# Fitting a nanobody to a DNA repair methyltransferase

A site that mixes charged and nonpolar groups poses a chemical problem: a binder must cover greasy surface without stripping water from charges it cannot pair. The target here, methylated-DNA--[protein]-cysteine S-methyltransferase from Bacteroidales, presents glutamates, arginines, aromatic rings and aliphatic side chains within one such site.

Target sequence: MSNQERQSRYKIIPITVDDEKNLTIRYDSFDSIYGHIFVAATDKGICYLGIGDEPEMLEELKKRFLNAVLVKQKNQMIKDAVTQVSNPNATTEITFHLKGTEFQLNVWDELLNTKVGETCSYMHIAEKIGRPKAVRAVASAIGQNPVTFLIPCHRIIRSDGTLGGYYWGLDIKKKILKHESTI

Starting nanobody: EVQLQASGGGFVQPGGSLRLSCAASGSTFGIYAIGWFRQAPGKEREFVSAIRTTGRGKSYYADSVKGRFTISRDNSKNTVYLQMNSLRAEDTATYYCAPLYRNGPPDEYDYWGQGTQVTVSS

Predicted structure:
Amino acid sequence: MSNQERQSRYKIIPITVDDEKNLTIRYDSFDSIYGHIFVAATDKGICYLGIGDEPEMLEELKKRFLNAVLVKQKNQMIKDAVTQVSNPNATTEITFHLKGTEFQLNVWDELLNTKVGETCSYMHIAEKIGRPKAVRAVASAIGQNPVTFLIPCHRIIRSDGTLGGYYWGLDIKKKILKHESTI
Amino acid sequence: EVQLQASGGGFVQPGGSLRLSCAASGSTFGIYAIGWFRQAPGKEREFVSAIRTTGRGKSYYADSVKGRFTISRDNSKNTVYLQMNSLRAEDTATYYCAPLYRNGPPDEYDYWGQGTQVTVSS
């Protein structure tokens, strides 16, 4: 019962080998204060979100799901994702349908326990999943997050409180964190 | 996970040229760019150049190498190249290539692998 209301809003379903045989992935794009957003979903949930141009994001998605049928078509899951991106404090229910190792899925699931306007360290995430000696692997999993923003990798920072070194998405991370701090 | 192998270093006189290669194997999902970095003895590792892994391959350069170095990619070979022209003594360093993830970790967690030595001297 004490599993926080956050977890009742979010659910991760792993993409199985059988799922990949017959995937149809629907996608659409929209503009946001963070940049251009590309969102994709299977019949079971959101499987990809990227901040960038649609052709680039389609290229990434095709590389990930070689056998999937990709259709540009908005559906309710995509609309719900758009609502949540546009209003981080919304209580929108989101189901994710994710491809990843068990370790990666555990890391991404723990990210969903973070709160708007707060940050924590990579070490904190490693401790929360019971793997305190695996901080490097945790950081790698966070970097490979397939659903940017909604799985909130932007809230994870260095133990000394800094965002980190040379990152191409650092301006976006700073912008998201700044916006979250004001709402 | 991606594996990156840097190669192509060597000895060259000032003003000379070298081409470095960074061969990729494994999955490139989530990688925003492939970057070149260098580290001279007694100095901190520094950014040199990067190229986007998708689209037209937008390229980025440190100020110290702009106009002299050109980064490119060959998707058929899964390889990124760094063409280094007009080399100077201060370009002497071990050169590394690394993945730059879209949602990337801090640099202290980056995998650097083996580098390739570039030595510029008369």

All structures and effects here come from computation, not from an assay. Residues are numbered sequentially along each chain, without an antibody numbering scheme. Each variant is made from the best design so far and compared with it, and its mutations carry forward only where stated.

## CDR2 and the contacts around target Trp168

The first variant combines T54F and L100Y. In CDR2, Thr54 hydrogen-bonds to target Glu56 and rests against Glu59, while Leu100 in CDR3 touches target Trp168. Predicted affinity falls. No reliable bound structure emerges, so crowding by the larger rings is only a guess, and neither mutation can be singled out.

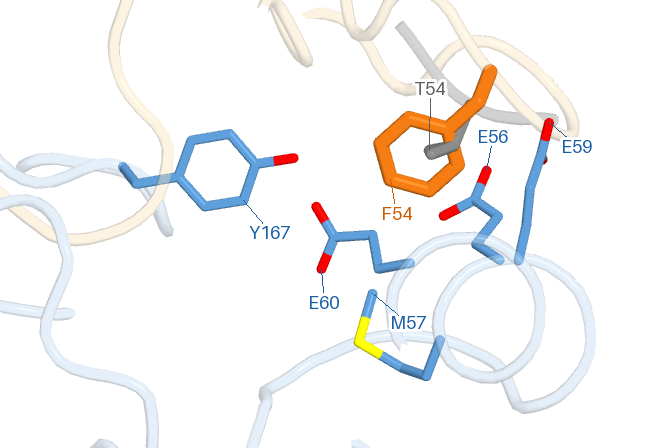
T54F near target Glu56, Glu59 and Glu60, with the old side chain gray, the new one orange and target residues blue. Throughout, dashed lines are the polar contacts of just the one model drawn; some don't hold up in repeat predictions, and the text doesn't count them.

Y32I and Y111R replace two binder tyrosines, which lie against target Trp168 and Arg136 respectively. Predicted affinity is essentially unchanged, and neither is kept. Ile32 still reaches target Trp168, and Arg111 shifts to target Ser140, suggesting that neither ring is essential at this stage.

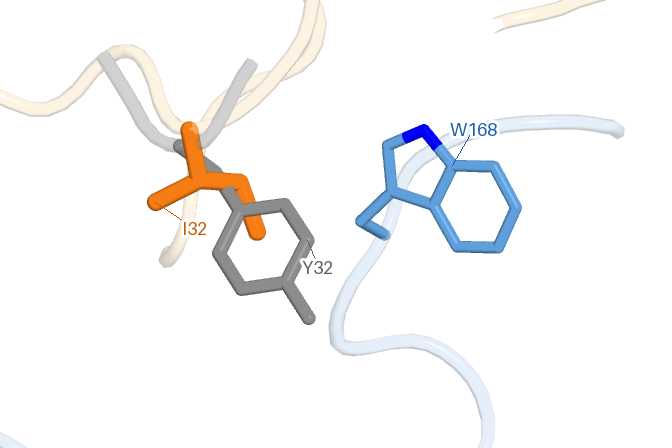
Y32I beside target Trp168.

## The middle of CDR3

R102G removes the binder arginine that forms a salt bridge with target Glu60. The predicted effect is strongly negative, and the nanobody can no longer be placed with confidence. The lost charge pair could matter, as could the loss of side-chain bulk and the flexibility that glycine adds.

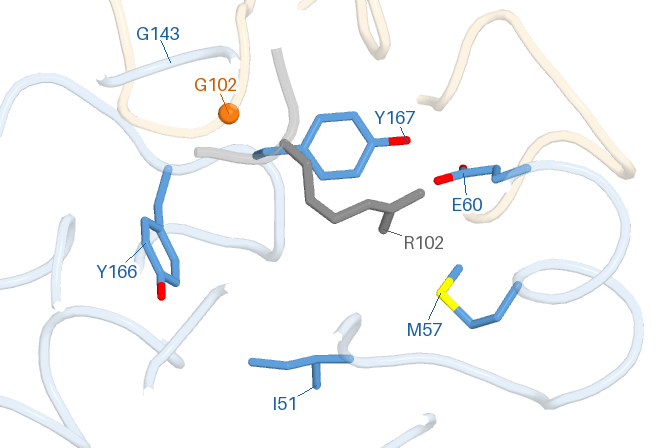
R102G with target Ile51, Met57, Glu60 and Tyr167.

N103F changes an asparagine that touches target Gly143, Thr148 and Cys153 and hydrogen-bonds to Thr148 and the Asn145 backbone. Predicted affinity rises, making this the best design so far. The ring settles among target Thr148, Cys153, His154, Gly169, Ile172, Lys173 and Ile176. Filling this largely nonpolar pocket probably outweighs the lost polar contacts, which include the salt bridge from binder Arg102 and the hydrogen bond from binder Thr54.

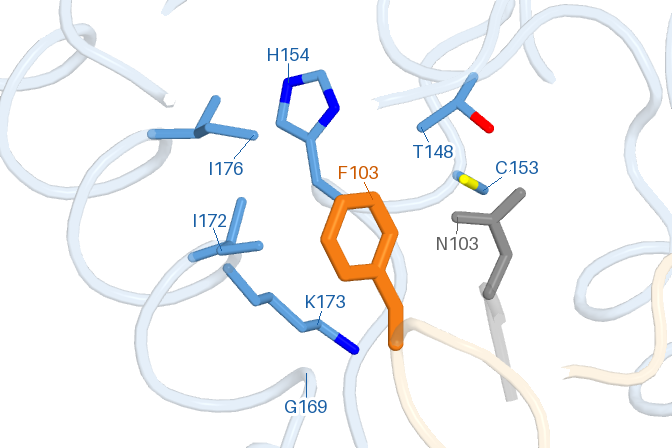
N103F among target Thr148, Cys153, His154, Ile172, Lys173 and Ile176.

## CDR2 and the acidic helix

T54M replaces a threonine that now simply leans on target Glu56. Predicted affinity increases, and the mutation is kept. Met54 lies against target Glu59 and Glu60. Glutamates have nonpolar stems beneath their charged tips, and a long, flexible methionine may cover these better than threonine does.

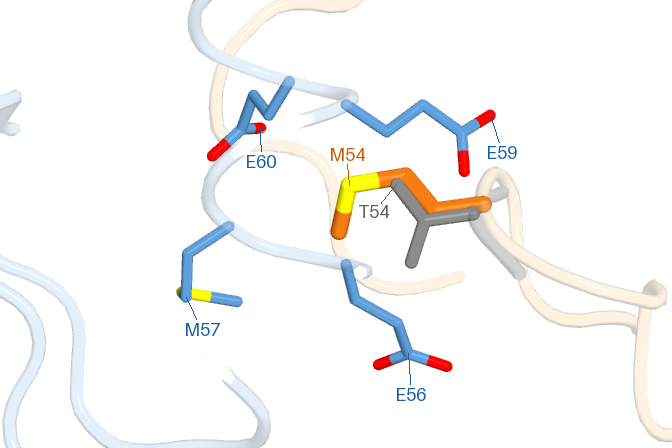
T54M alongside target Glu56, Met57, Glu59 and Glu60.

## Contacts along CDR3 and CDR1

G104A adds a methyl group to a CDR3 glycine that only grazes target Tyr122. The predicted effect is neutral, so glycine stays. Ala104 brushes target Tyr122, Ala139, Gly143 and Tyr167, while gains and losses elsewhere may cancel out.

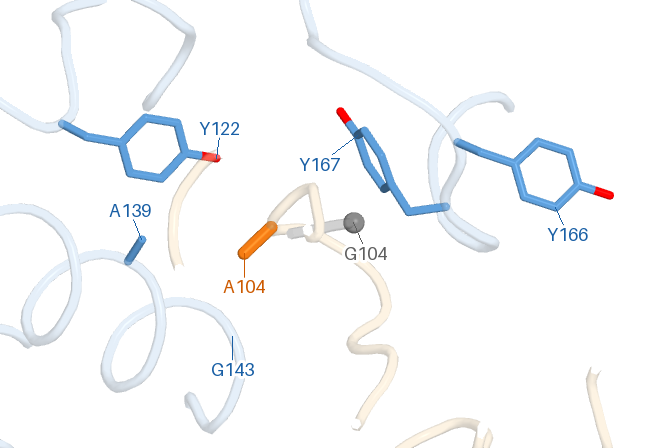
G104A near target Tyr122, Ala139, Gly143 and Tyr167.

Together, F29G and G30F move a ring one step along CDR1. Phe29 contacts target Tyr48, Glu60, Arg64 and Pro146, and the backbones of binder residues 29 and 30 hydrogen-bond to target Gln144 and Glu60 respectively. Predicted affinity falls sharply. Gly29 makes no lasting contact, and Phe30 reaches only target Arg64 and Gln144. The ring's exact position appears to matter, although losing glycine at 30 may also hurt.

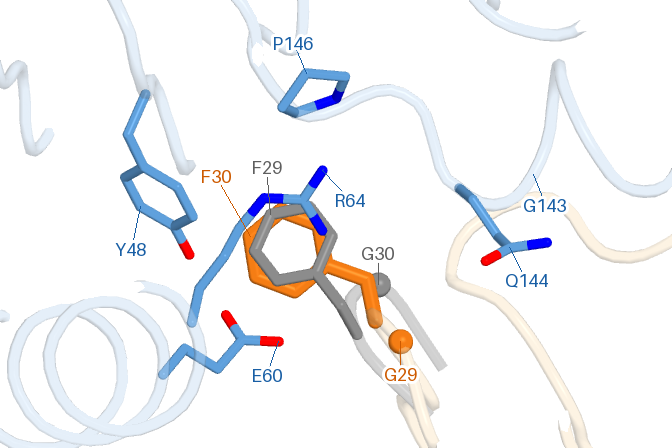
F29G and G30F with target Tyr48, Glu60, Arg64, Gln144 and Pro146.

R102S shortens an arginine that by now only skims target Trp168 and Gly169. Predicted affinity decreases greatly, with no dependable bound arrangement. Those faint contacts do not explain the result. Taken with R102G, it suggests that a longer side chain helps support the shape of CDR3.

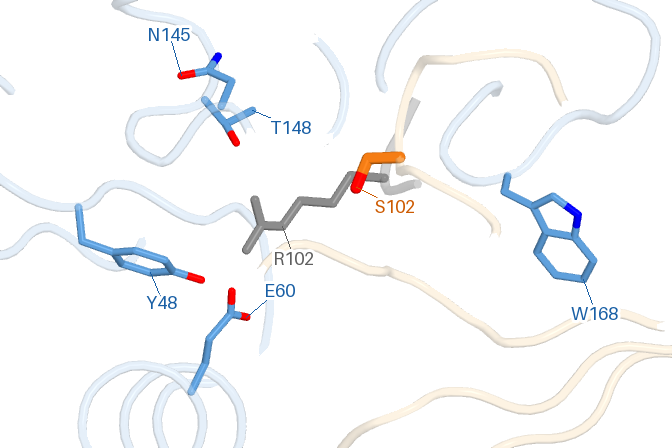
R102S with target Tyr48, Glu60, Thr148 and Trp168.

E108Y puts a ring in place of a CDR3 glutamate in marginal contact with target Arg158. The predicted effect is negative. Tyr108 meets target Ala139, but binder Pro106 and Tyr109 both leave target Tyr122, and Tyr109 also leaves target Val135. The new contact seems to come at its neighbors' expense.

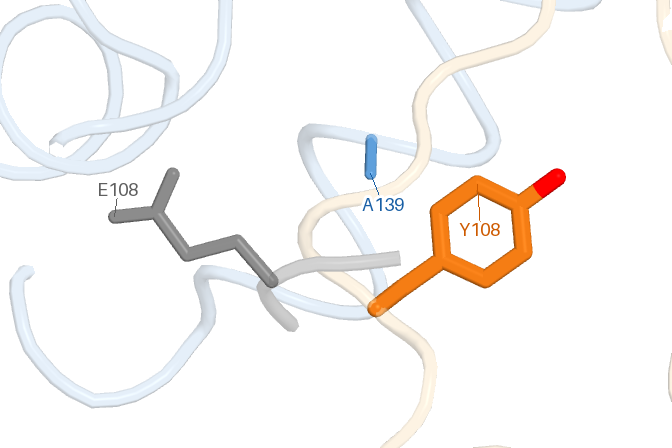
E108Y beside target Ala139, with the old binder laid onto the new pose.

Another variant pairs G30F with F103Q. Gly30 makes a backbone hydrogen bond to target Glu60, and Phe103 fills the pocket around target Cys153 and Ile172. Predicted affinity falls steeply, and no trustworthy complex is found. A polar amide probably substitutes poorly for the buried ring, but G30F may share the responsibility.

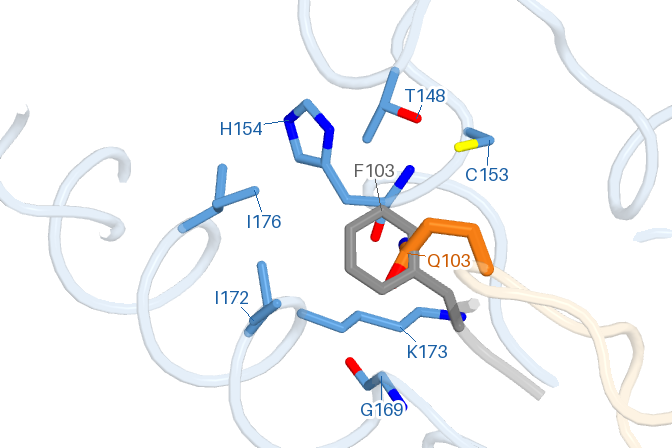
F103Q among target Thr148, Cys153, His154, Ile172 and Ile176.

## Between target Tyr48 and Trp168

Y32K and R102Q alter the tyrosine resting on target Trp168 and the arginine that lightly touches target Trp168 and Gly169. The predicted effect is positive, and both join the best design so far. Lys32 retains the tryptophan contact, forms a salt bridge with target Glu60 and hydrogen-bonds to target Tyr48. Gln102 fits against target Ile51 and Thr148 and hydrogen-bonds to the Ile51 backbone. The pair plausibly moves a positive charge to a more useful place while keeping length at 102, though their shares cannot be separated.

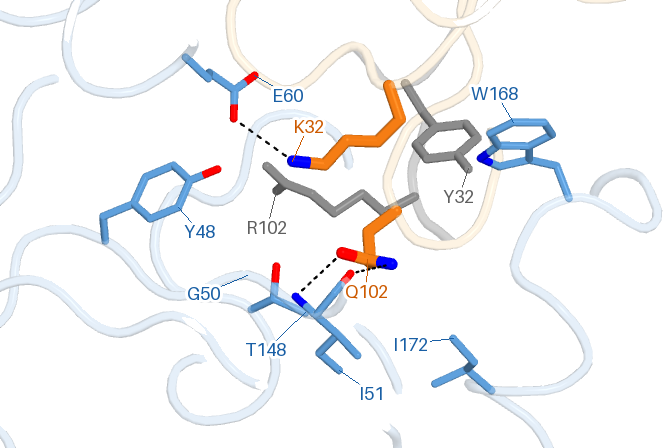
R102Q and Y32K with target Tyr48, Ile51, Glu60, Thr148 and Trp168.

## The aromatic contacts of CDR3 and CDR1

L100Y comes with F103D, changing the leucine on target Trp168 and the ring in the target's Cys153 pocket. Predicted affinity decreases sharply. Tyr100 touches target Tyr166 and Trp168, while Asp103 forms a salt bridge with target Lys173 but misses the rest of the pocket. A charge pair probably cannot repay that much lost packing, although L100Y may contribute too.

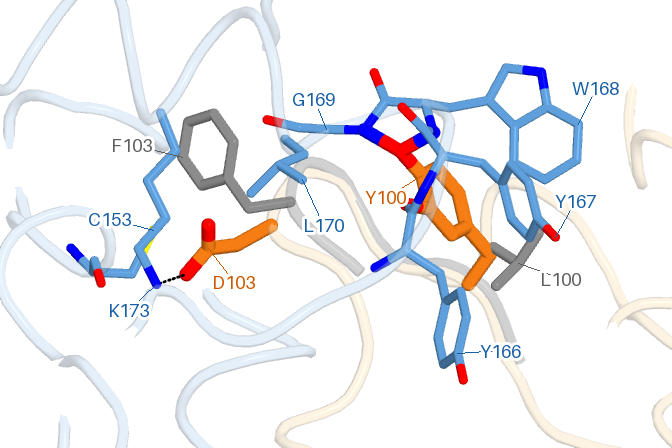
F103D and L100Y near target Cys153, Tyr166, Trp168 and Lys173.

Y101L replaces a tyrosine lying across target Gly143 and Gln144. Predicted affinity falls. Leu101 keeps only the glycine contact, and binder Gln102 comes away from target Thr148. A flat ring likely covers this stretch of helix better than a branched side chain.

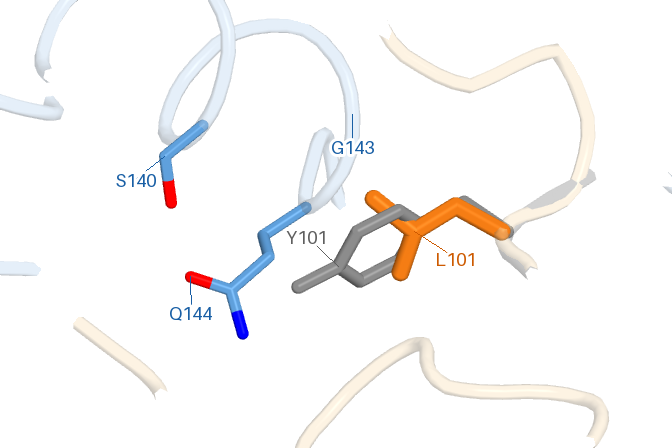
Y101L beside target Ser140, Gly143 and Gln144.

F29P changes the CDR1 residue that spans target Tyr48, Glu60, Arg64 and Pro146 and bonds through its backbone to Gln144. The predicted effect is negative. Pro29 touches only target Arg64. As with the earlier glycine substitution, lost ring packing is a likely cause, and proline may also constrain the loop.

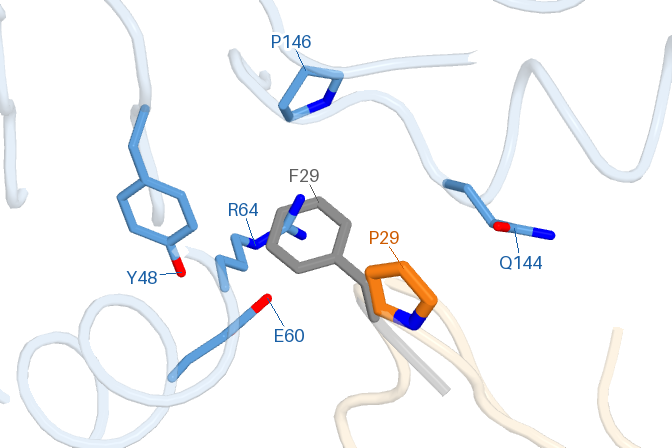
F29P with target Tyr48, Glu60, Arg64, Gln144 and Pro146.

## The Cys153 pocket and the acidic helix of the target

G104A returns in a binder that now carries Lys32 and Gln102, where Gly104 just brushes target Trp168. Predicted affinity rises, and alanine is carried forward. Ala104 only grazes target Tyr122, Gly143 and Tyr167, but neighboring Phe103 gains contact with target Ile51 and a backbone-to-backbone hydrogen bond with target Trp168. Alanine may act by steadying the loop, even though some CDR1 hydrogen bonds disappear. Its earlier neutral result shows that a mutation's predicted value depends on the surrounding sequence.

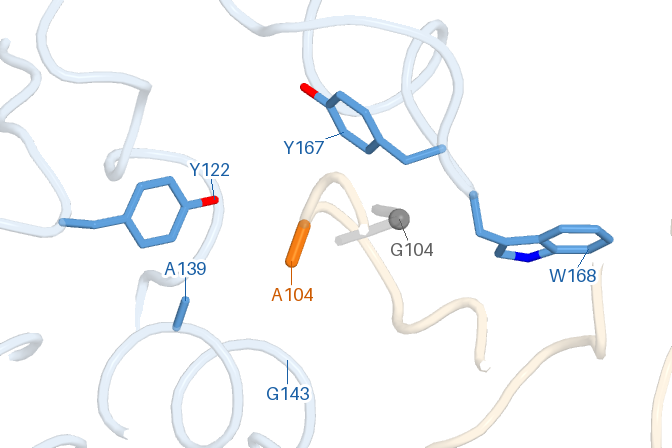
G104A near target Tyr122, Gly143, Tyr167 and Trp168.

M54F and F103G add one ring and remove another. Met54 now contacts target Glu56, Glu59, Glu60 and Lys63, while Phe103 occupies the pocket. Predicted affinity falls by a wide margin. Phe54 keeps the same partners as methionine, whereas Gly103 offers only backbone hydrogen bonds to target Tyr122 and Lys173. The emptied pocket is the likelier cause, though this variant does not isolate it.

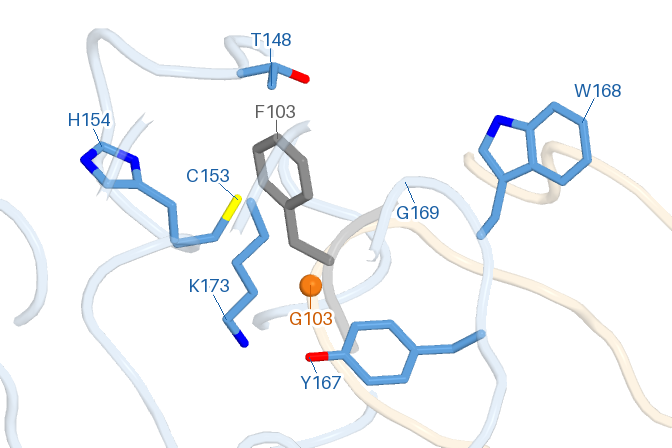
F103G among target Thr148, Cys153, His154, Trp168 and Lys173.

K32I replaces the lysine that pairs with target Glu60 and leans on Trp168. The predicted effect is strongly negative. Ile32 has no stable target contact, and binder Phe103 loses its backbone bond to target Trp168. Isoleucine is tolerated in the earlier Y32I variant, which still has Arg102, so the binder may need a positive charge from one of these two positions.

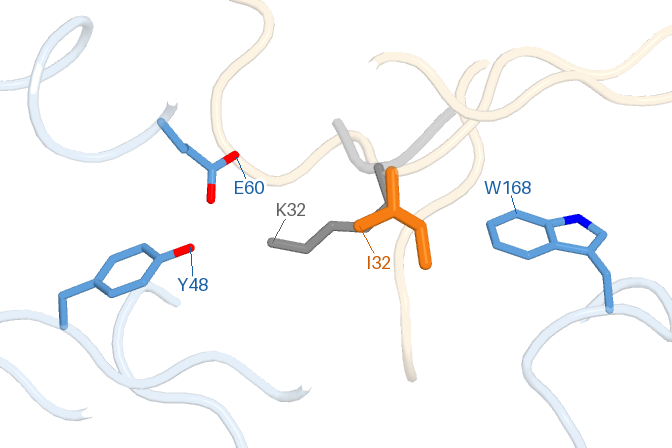
K32I with target Tyr48, Glu60 and Trp168.

## The whole interface

The best design overall carries Y32K, T54M, R102Q, N103F and G104A. Its predicted affinity is far above that of the start, and its interface is modelled with confidence.

Final nanobody: EVQLQASGGGFVQPGGSLRLSCAASGSTFGIKAIGWFRQAPGKEREFVSAIRTMGRGKSYYADSVKGRFTISRDNSKNTVYLQMNSLRAEDTATYYCAPLYQFAPPDEYDYWGQGTQVTVSS

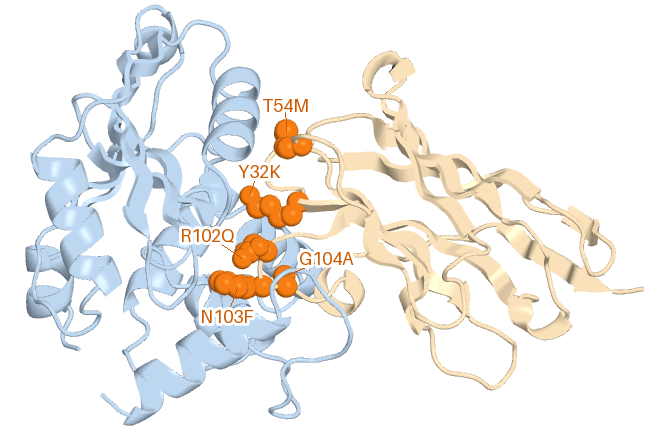
The final complex, with the target pale blue, the binder pale orange and side chains that differ from the start as orange spheres.

The predictions favor an interface carried by aromatic binder residues: Phe103 in the target's Cys153 pocket, Phe29 against target Tyr48 and Pro146, and Tyr101 over target Gly143 and Gln144. At the acidic helix, they favor lysine at binder position 32 to pair with target Glu60, and flexible methionine at 54. Within CDR3, they favor a long polar side chain at 102, glutamine when Lys32 is present, and alanine at 104 in that same setting.

They argue against glycine or serine at 102, tyrosine at 108, and removing the charge at 32 once Arg102 is gone. Every variant that gives up the ring at 29, 101 or 103 has lower predicted affinity, even when it gains a salt bridge or hydrogen bond in return.